The target is the flagellar assembly protein FliW from Anaerovorax.

Target sequence: MKVNTKYFGELEINTEEVLSFTEGLFGFESEKQFILIRFDDDTILCLQSLKESELAFIVMNPFHLFPNYTPMLSNSELQDLDATTSTDLFYYVIAVIHEPFQNTTINLKCPIAVNPEKKKAKQVILENSNYAMRETIVSVEEKEGLSCSY

Starting binder sequence: GEEEEEEEEEYEELIQEFLQLLARFLALVSGDREQNYEEIAEVNNEMLDIILKLKKYRKAALKAFKFLAELFKKINPRAYKIIKRIIKALE

In silico complex, binder last:
């Protein structure tokens, strides 16, 4: 099928790659069908609405930047996604792009969980976590960015 | 007493701040979405953070948002759906 996209023009996609959001993204509850488009590798992606070409979010794979990231979903959230455990799911986090790019933040507290087999997705809030809604993508690098005259 | 007044002030401030953020969000997304993706995402994060804080005041917040849902049902469909999502999150 052909989809008009915000950043990539018209793309031909496989209908089996369409993600169905169980409740829609916060603020966009009526847009329930999206696709993931890779920019280069699986680190930065575009979450593109199937029906509204101007609606797209930049998302990132949080494990590439924070390997110890451990999202834990409730049993009802897992059930909504037809999943058994939180480790059965893929996770993506919405990025807020800043200049310079190193100041970009990601929302680790509210990831998008994806069941890759069922093609179901849901944005969840990790209420019992200490994850930030605005985690800078280079926070580990800030300690190494200090002067090395030492 | 004094503790109850501090909680009512916190609750009122959270509701006021949320309504201001909702108005900004609706203005940003109404009819012209290609602008300010970063601002939209940031306002969204702020609204979600306030919703988490409002869970401390769950019963009062539910009553307020159910009233707001009825108010917006025919006036602003996007606001209505956002408020319904919040009601579901607080239940």
């Amino acid at each position: 099928m052909k989809v008009n996209t915000k950043y990539f023009g018209e793309l031909e996609i496989n209908t089996e790659e369409v993600l169905s959001f169980t409740e829609g993204l916060f603020g966009f509850e009526s847009e329930k069908q999206f696709i993931l488009i890779r920019f280069d590798d699986d680190t930065i992606l575009c979450l593109q609405s199937l029906k509204e070409s101007e609606l797209a979010f930049i998302v990132m794979n949080p494990f590439h930047l924070f390997p110890n990231y451990t999202p834990m979903l409730s049993n009802s959230e897992l059930q909504d996604l037809d999943a058994t455990t939180s480790t059965d799911l893929f996770y993506y986090v919405i990025a807020v792009i800043h200049e310079p790019f190193q100041n970009t933040t990601i929302n680790l507290k509210c990831p998008i969980a994806v069941n890759p087999e069922k093609k179901k997705a849901k944005q969840v809030i990790l209420e019992n976590s200490n994850y930030a809604m605005r985690e800078t993508i280079v926070s580990v690098e800030e300690k190494e960015g200090l002067s090395c005259s030492y | 007493g004094e503790e109850e007044e501090e909680e009512e002030e916190e609750y009122e401030e959270l509701i006021q701040e949320f309504l201001q953020l909702l108005a900004r969000f609706l203005a940003l997304v109404s009819g012209d979405r290609e602008q300010n993706y970063e601002e939209i995402a940031e306002v969204n994060n702020e609204m979600l953070d306030i919703i988490l804080k409002l869970k401390k005041y769950r019963k009062a917040a539910l009553k307020a948002f159910k009233f707001l849902a009825e108010l917006f049902k025919k006036i602003n469909p996007r606001a209505y759906k956002i408020i319904k999502r919040i009601i579901k999150a607080l239940e």

All structures and outcomes here are computed predictions, and none has been measured experimentally.

The first variant carries I51Q, in the binder's second helix, where the isoleucine rests against target Phe26. Relative to the starting design, the edit is predicted to favor complex formation, and it is kept. The glutamine only grazes target Phe26 and Ile125, so the contacts do not explain the gain.

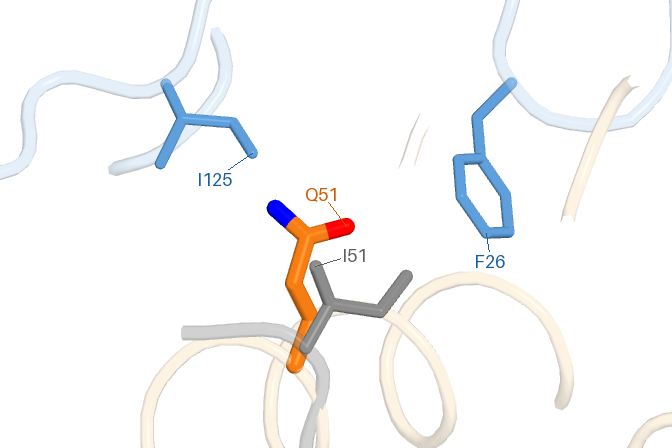
I51Q, with the old side chain in gray, the new one in orange, and target Phe26 and Ile125 in blue. Here and below, any dashes link polar atoms that lie close in one sampled model; the description keeps to bonds found in a majority of the models.

On the same helix, N45D replaces an asparagine that hydrogen-bonds to target Asn107. Predicted binding worsens sharply, so the asparagine stays. The variant cannot be placed reliably on the target, leaving it unclear why a carboxylate fares so poorly in this background.

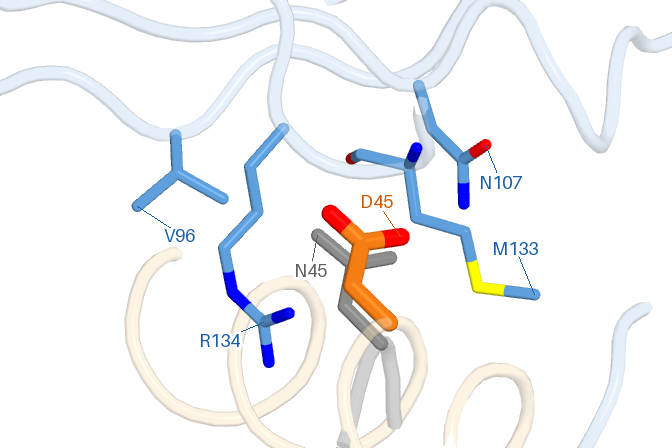
N45D laid onto the earlier design's pose, with target Val96, Asn107, Met133 and Arg134.

R78V, in the fourth helix, removes an arginine that hydrogen-bonds to the backbone of target Gly27 and leans on neighboring Phe28. It yields a much looser binder in the prediction and is dropped. No dependable pose emerges, but valine's short side chain could not supply that hydrogen bond.

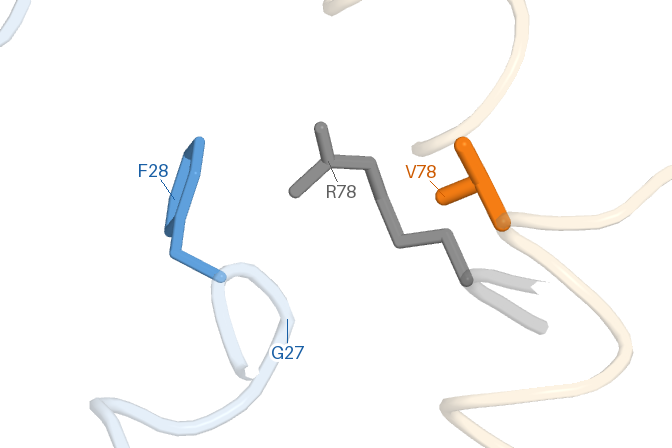
R78V beside target Gly27 and Phe28.

R33K and R85V come together. Binder Arg33, in a loop, only brushes target Glu54, whereas binder Arg85, in the fourth helix, hydrogen-bonds to the target backbone at Gly24 and Leu25 and forms a salt bridge with target Glu29. The variant is predicted to bind far worse and is discarded. Its pose is uncertain; losing Arg85 is the likelier cause, though the edits are not separated.

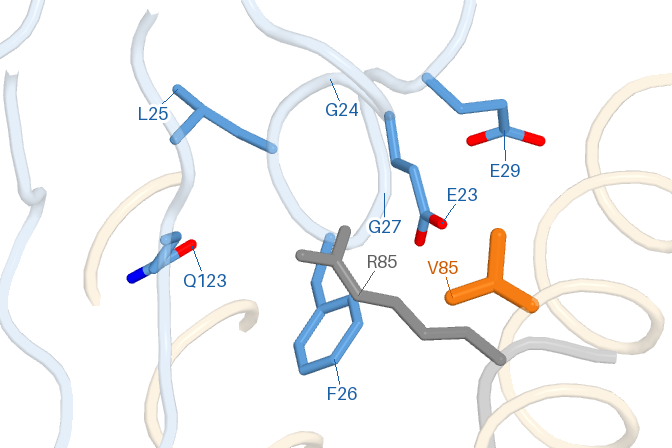
R85V with target Glu23, Gly24, Leu25, Phe26 and Glu29.

The next variant combines Q35I, Y37T and L52V. The backbone of binder loop residue Gln35 hydrogen-bonds to target Lys6. In the binder's second helix, Tyr37 lies on target Ala56, Phe57 and Ile58, and Leu52 on target Lys109, Ile125, Glu127 and Met133. For predicted binding the combination is beneficial, and all three edits carry forward. The isoleucine adds contact with target Glu54, the threonine hydrogen-bonds to target Lys6, Tyr7 and the Ala56 backbone, and the valine retains only target Ile125. The new polar contacts may help, but no single edit can take the credit.

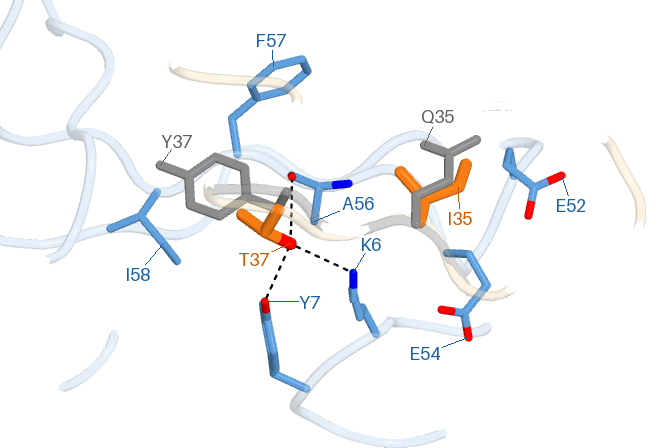
Y37T and Q35I with target Lys6, Tyr7, Glu54, Ala56 and Phe57.

F25I, in the first helix, replaces a ring that touches target Gly27 and Phe28. Modelled binding is improved, and this becomes the best design so far. The isoleucine touches only Gly27, while binder Thr37 gains contact with target Ile58 and binder Ile40 with target Leu55. Perhaps the smaller side chain lets the second helix settle differently.

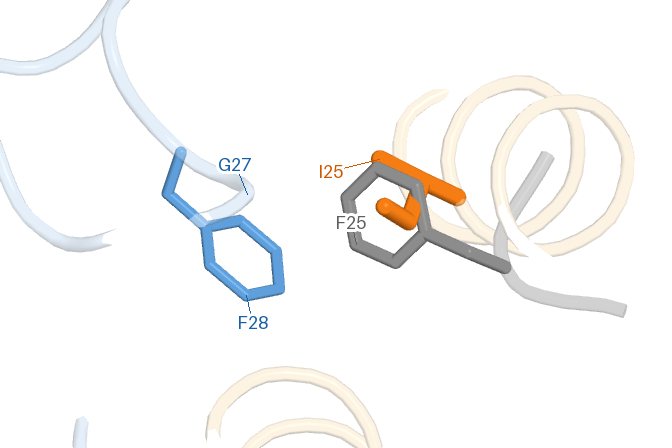
F25I beside target Gly27 and Phe28.

R85Y exchanges an arginine that now hydrogen-bonds to the target backbone at Glu23 and Gly24 and forms salt bridges with target Glu23 and Glu29. Relative to the best design so far, it is predicted to disfavor complex formation strongly, and is rejected. Tyrosine still lies against target Glu23, Phe26 and Glu29 but makes none of those polar interactions, suggesting that bulk alone is insufficient on this acidic loop.

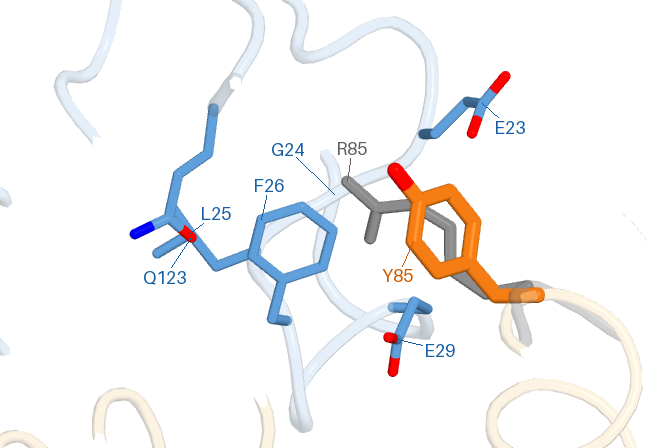
R85Y with target Glu23, Gly24, Phe26 and Glu29.

E38L, I40F and K55N all fall in the second helix. Binder Glu38 touches target Ile97, binder Ile40 meets target Phe28, Leu55 and Phe57, and binder Lys55 pairs with target Glu127. Predicted binding worsens, and none is kept. The leucine adds contact with target Val96, the phenylalanine reaches target Glu54, and the asparagine replaces the salt bridge with a hydrogen bond. Binder Ile35 loses its hold on Glu54, so the ring may be crowding it out, although any of the edits could contribute.

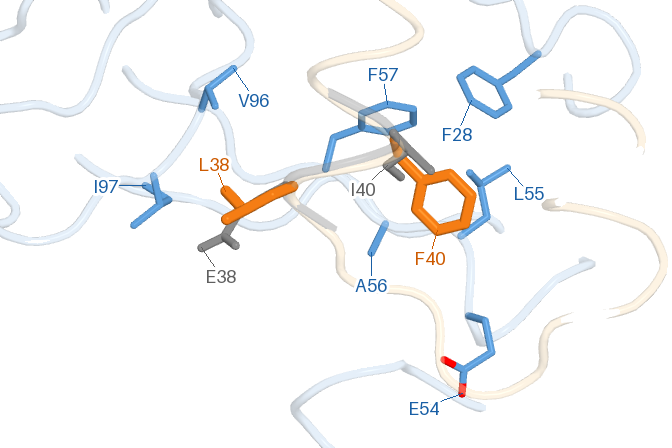
I40F and E38L with target Phe28, Glu54, Phe57, Val96 and Ile97.

K81H changes a fourth-helix lysine that touches target Ser30 and sits near the like charge of target Lys32. It yields a binder computed to be about equivalent, so the lysine remains. Histidine just skims target Glu29 and Ser30; reduced repulsion may offset reduced contact.

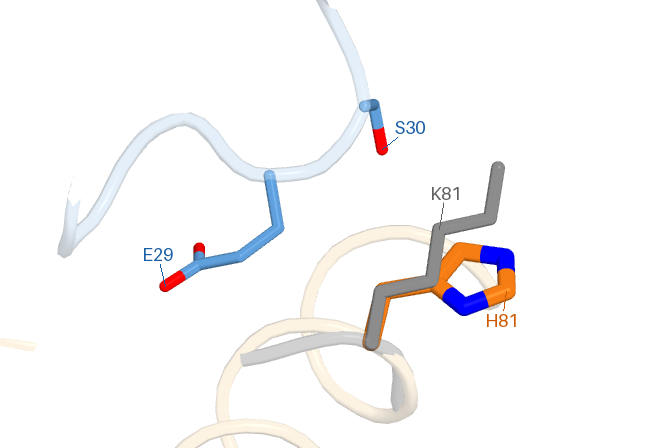
K81H near target Glu29 and Ser30.

A41T enlarges a second-helix alanine that sits against target Val96. The variant is expected to bind far worse and is set aside. Threonine also reaches target Ile94, but binder Asn44 loses that contact and binder Thr37 comes off target Phe57 and Ile58. The branched side chain probably wedges a close-fitting helix away from the target's strands.

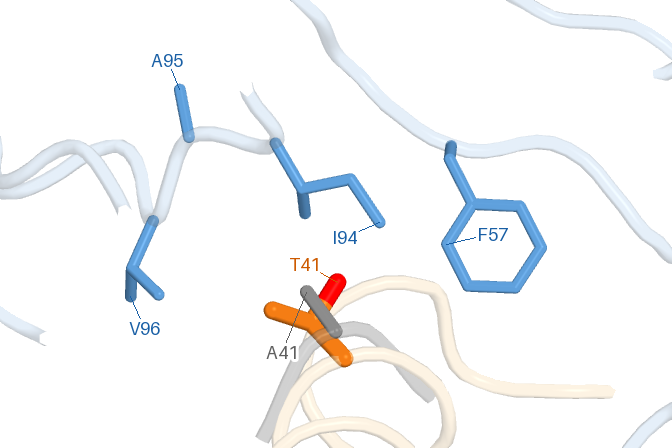
A41T with target Phe57, Ile94, Ala95 and Val96.

I40A trims the isoleucine that contacts target Phe28, Leu55 and Phe57. For modelled binding the edit is beneficial, and it is retained. Alanine still touches both phenylalanines, while binder Leu28 now meets target Phe28 and binder Ile35 meets target Glu52. A methyl group may simply let the surrounding surfaces fit more closely.

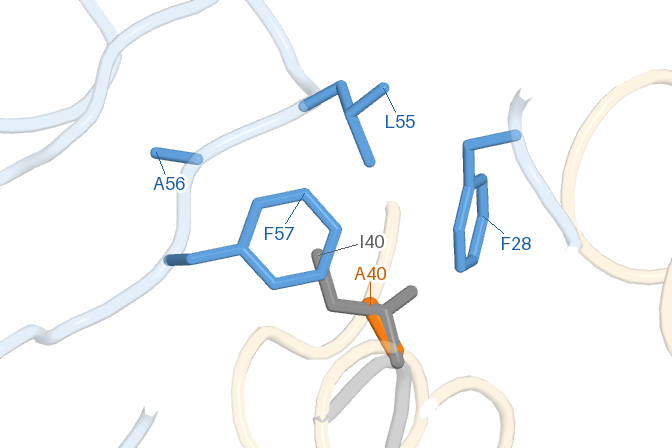
I40A with target Phe28, Leu55, Ala56 and Phe57.

E38N is paired with the reversion Q51I. Beforehand, binder Glu38 touches target Ile97, and binder Gln51 touches target Phe26 and Ile125. Predicted binding is improved, and both edits are adopted. The asparagine lies against target Val96 and Ile97 and hydrogen-bonds to the latter's backbone, while the restored isoleucine contacts target Phe26. That hydrogen bond is a plausible contributor, but its effect is not isolated.

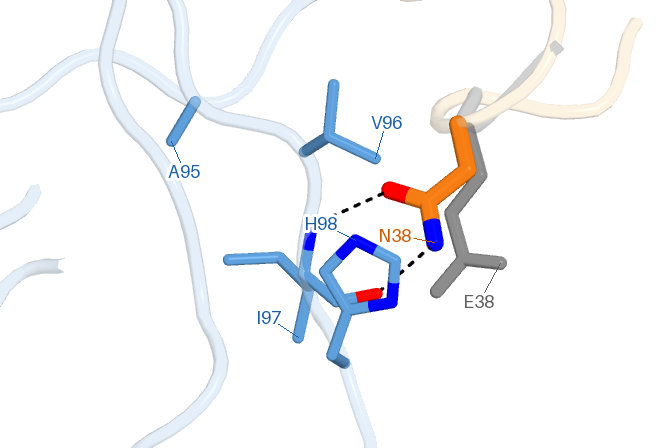
E38N with target Ala95, Val96, Ile97 and His98.

D49E, Y57H and I82V are spread across the binder. Its second-helix Asp49 touches target Met133 and pairs with target Arg134, its loop residue Tyr57 has no lasting contact, and its fourth-helix Ile82 meets target Gly27 and Glu29. Together they seem, in the prediction, to leave complex formation about unaffected, and are not kept. Glutamate preserves the aspartate's interactions, histidine stays off the target, and valine retains Glu29. The conservative interface changes appear tolerated, even though binder Arg85 loses hydrogen bonds to the target backbone.

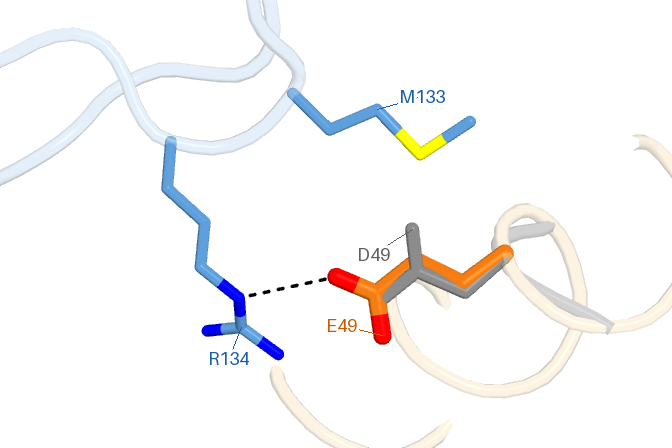
D49E beside target Met133 and Arg134.

E34Q, V43T and L48K follow. Binder loop residue Glu34 lies against the like-charged target Glu54. In the binder's second helix, Val43 touches target Phe28, and Leu48 nestles among target Phe26, Cys110, Ile125 and Met133. Computed binding worsens greatly, and the set is dropped. The glutamine still meets Glu54, the threonine nearly loses Phe28, and the lysine keeps the leucine's neighbors while adding target Gln123. A charge in that hydrophobic patch is the main suspect, though it is not tested alone.

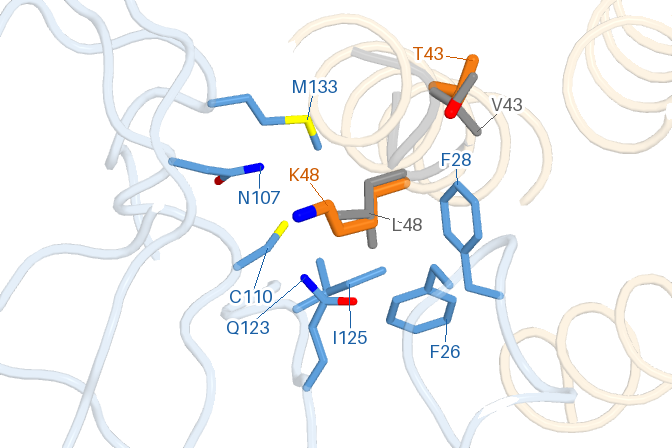
L48K and V43T with target Phe26, Phe28, Cys110, Ile125 and Met133.

A40S and K88W alter the alanine against target Phe28 and Phe57 and a fourth-helix lysine salt-bridged to target Glu23. Applied together, they yield a predicted looser binder, and neither is retained. Serine keeps the alanine's contacts and adds a hydrogen bond to the backbone of target Ala56, whereas tryptophan finds no stable partner. The cost could lie in the lost salt bridge or in burying a hydroxyl.

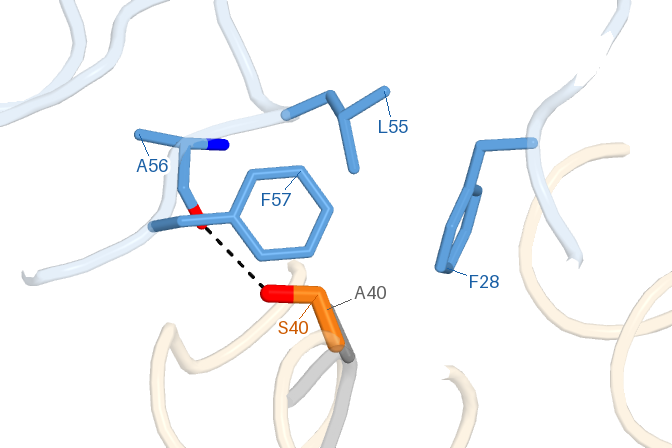
A40S with target Phe28, Leu55, Ala56 and Phe57.

E34M, I35L and N38Y cluster where the binder's loop enters its second helix. Here the glutamate touches target Glu54, the isoleucine touches target Glu52, Glu54 and Leu55, and the asparagine hydrogen-bonds to the backbone of target Ile97. The variant is predicted to bind far worse and is discarded. Methionine keeps Glu54, but leucine shifts to target Phe28 and tyrosine touches only target Val96. The binder's first helix also loses contact with target Gly27 and Phe28, suggesting a wider disturbance that cannot be assigned to one edit.

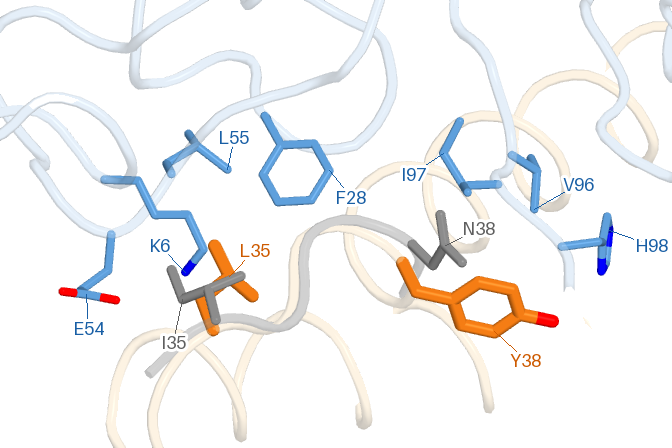
I35L and N38Y with target Lys6, Phe28, Glu54, Leu55, Val96 and Ile97.

N45D is now tried in the updated background, where the asparagine hydrogen-bonds to target Asn107 and leans on target Arg134. Predicted binding is essentially unchanged, and the asparagine stays. Aspartate keeps the hydrogen bond, while binder Glu42 loses its salt bridge to Arg134. The contrast with the earlier large loss suggests that this edit depends on the surrounding sequence, though the contacts do not show how.

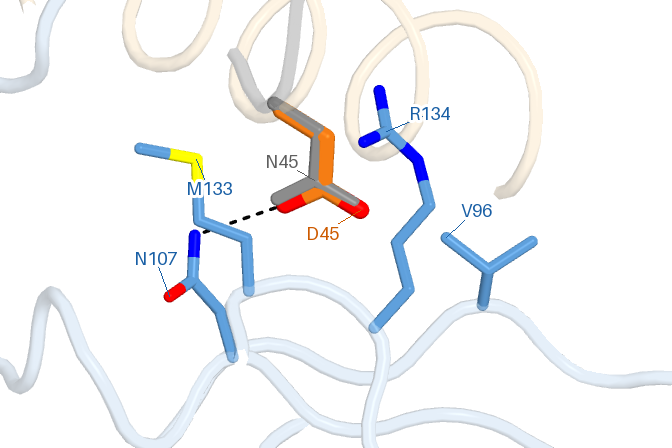
N45D with target Val96, Asn107, Met133 and Arg134.

The best design overall carries F25I, Q35I, Y37T, E38N, I40A and L52V, with binder position 51 back at isoleucine. It is predicted to bind far better than the starting design, with a confidently modelled interface.

Final binder sequence: GEEEEEEEEEYEELIQEFLQLLARILALVSGDREINTNEAAEVNNEMLDIIVKLKKYRKAALKAFKFLAELFKKINPRAYKIIKRIIKALE

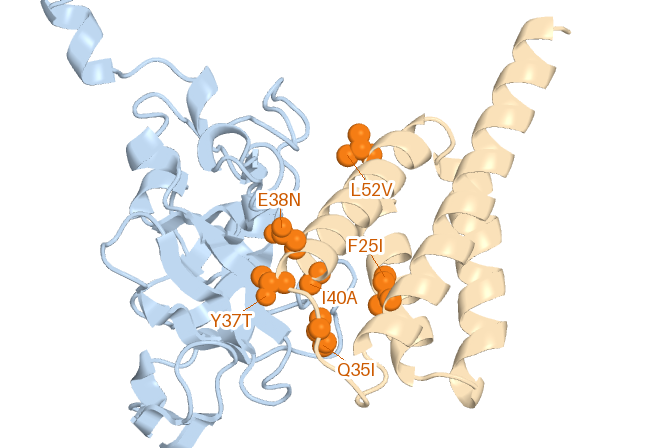
The whole final complex, with the target pale blue, the binder pale orange, and side chains that differ from the start as orange spheres.

The predictions favor a binder whose second helix fits closely against FliW. That means alanine at binder positions 40 and 41, facing target Phe57 and Val96, and compact hydrogen-bonding residues nearby: binder Thr37 and Asn38, both adopted alongside other edits, and Asn44 and Asn45. Aliphatic side chains appear to suit binder positions 25 and 35, and hydrophobic ones at 43, 47 and 48 cover target Phe26, Phe28 and the patch around Ile125 and Met133. On the binder's fourth helix, the predictions favor Arg78 and Arg85 facing the target's acidic loop from Glu23 to Glu31, while acidic side chains at binder positions 42 and 49 pair with target Arg134. They argue against replacing those arginines or adding bulk at positions 40 and 41 and, less certainly because the edits came in groups, against a charge at 48 or a large ring at 38.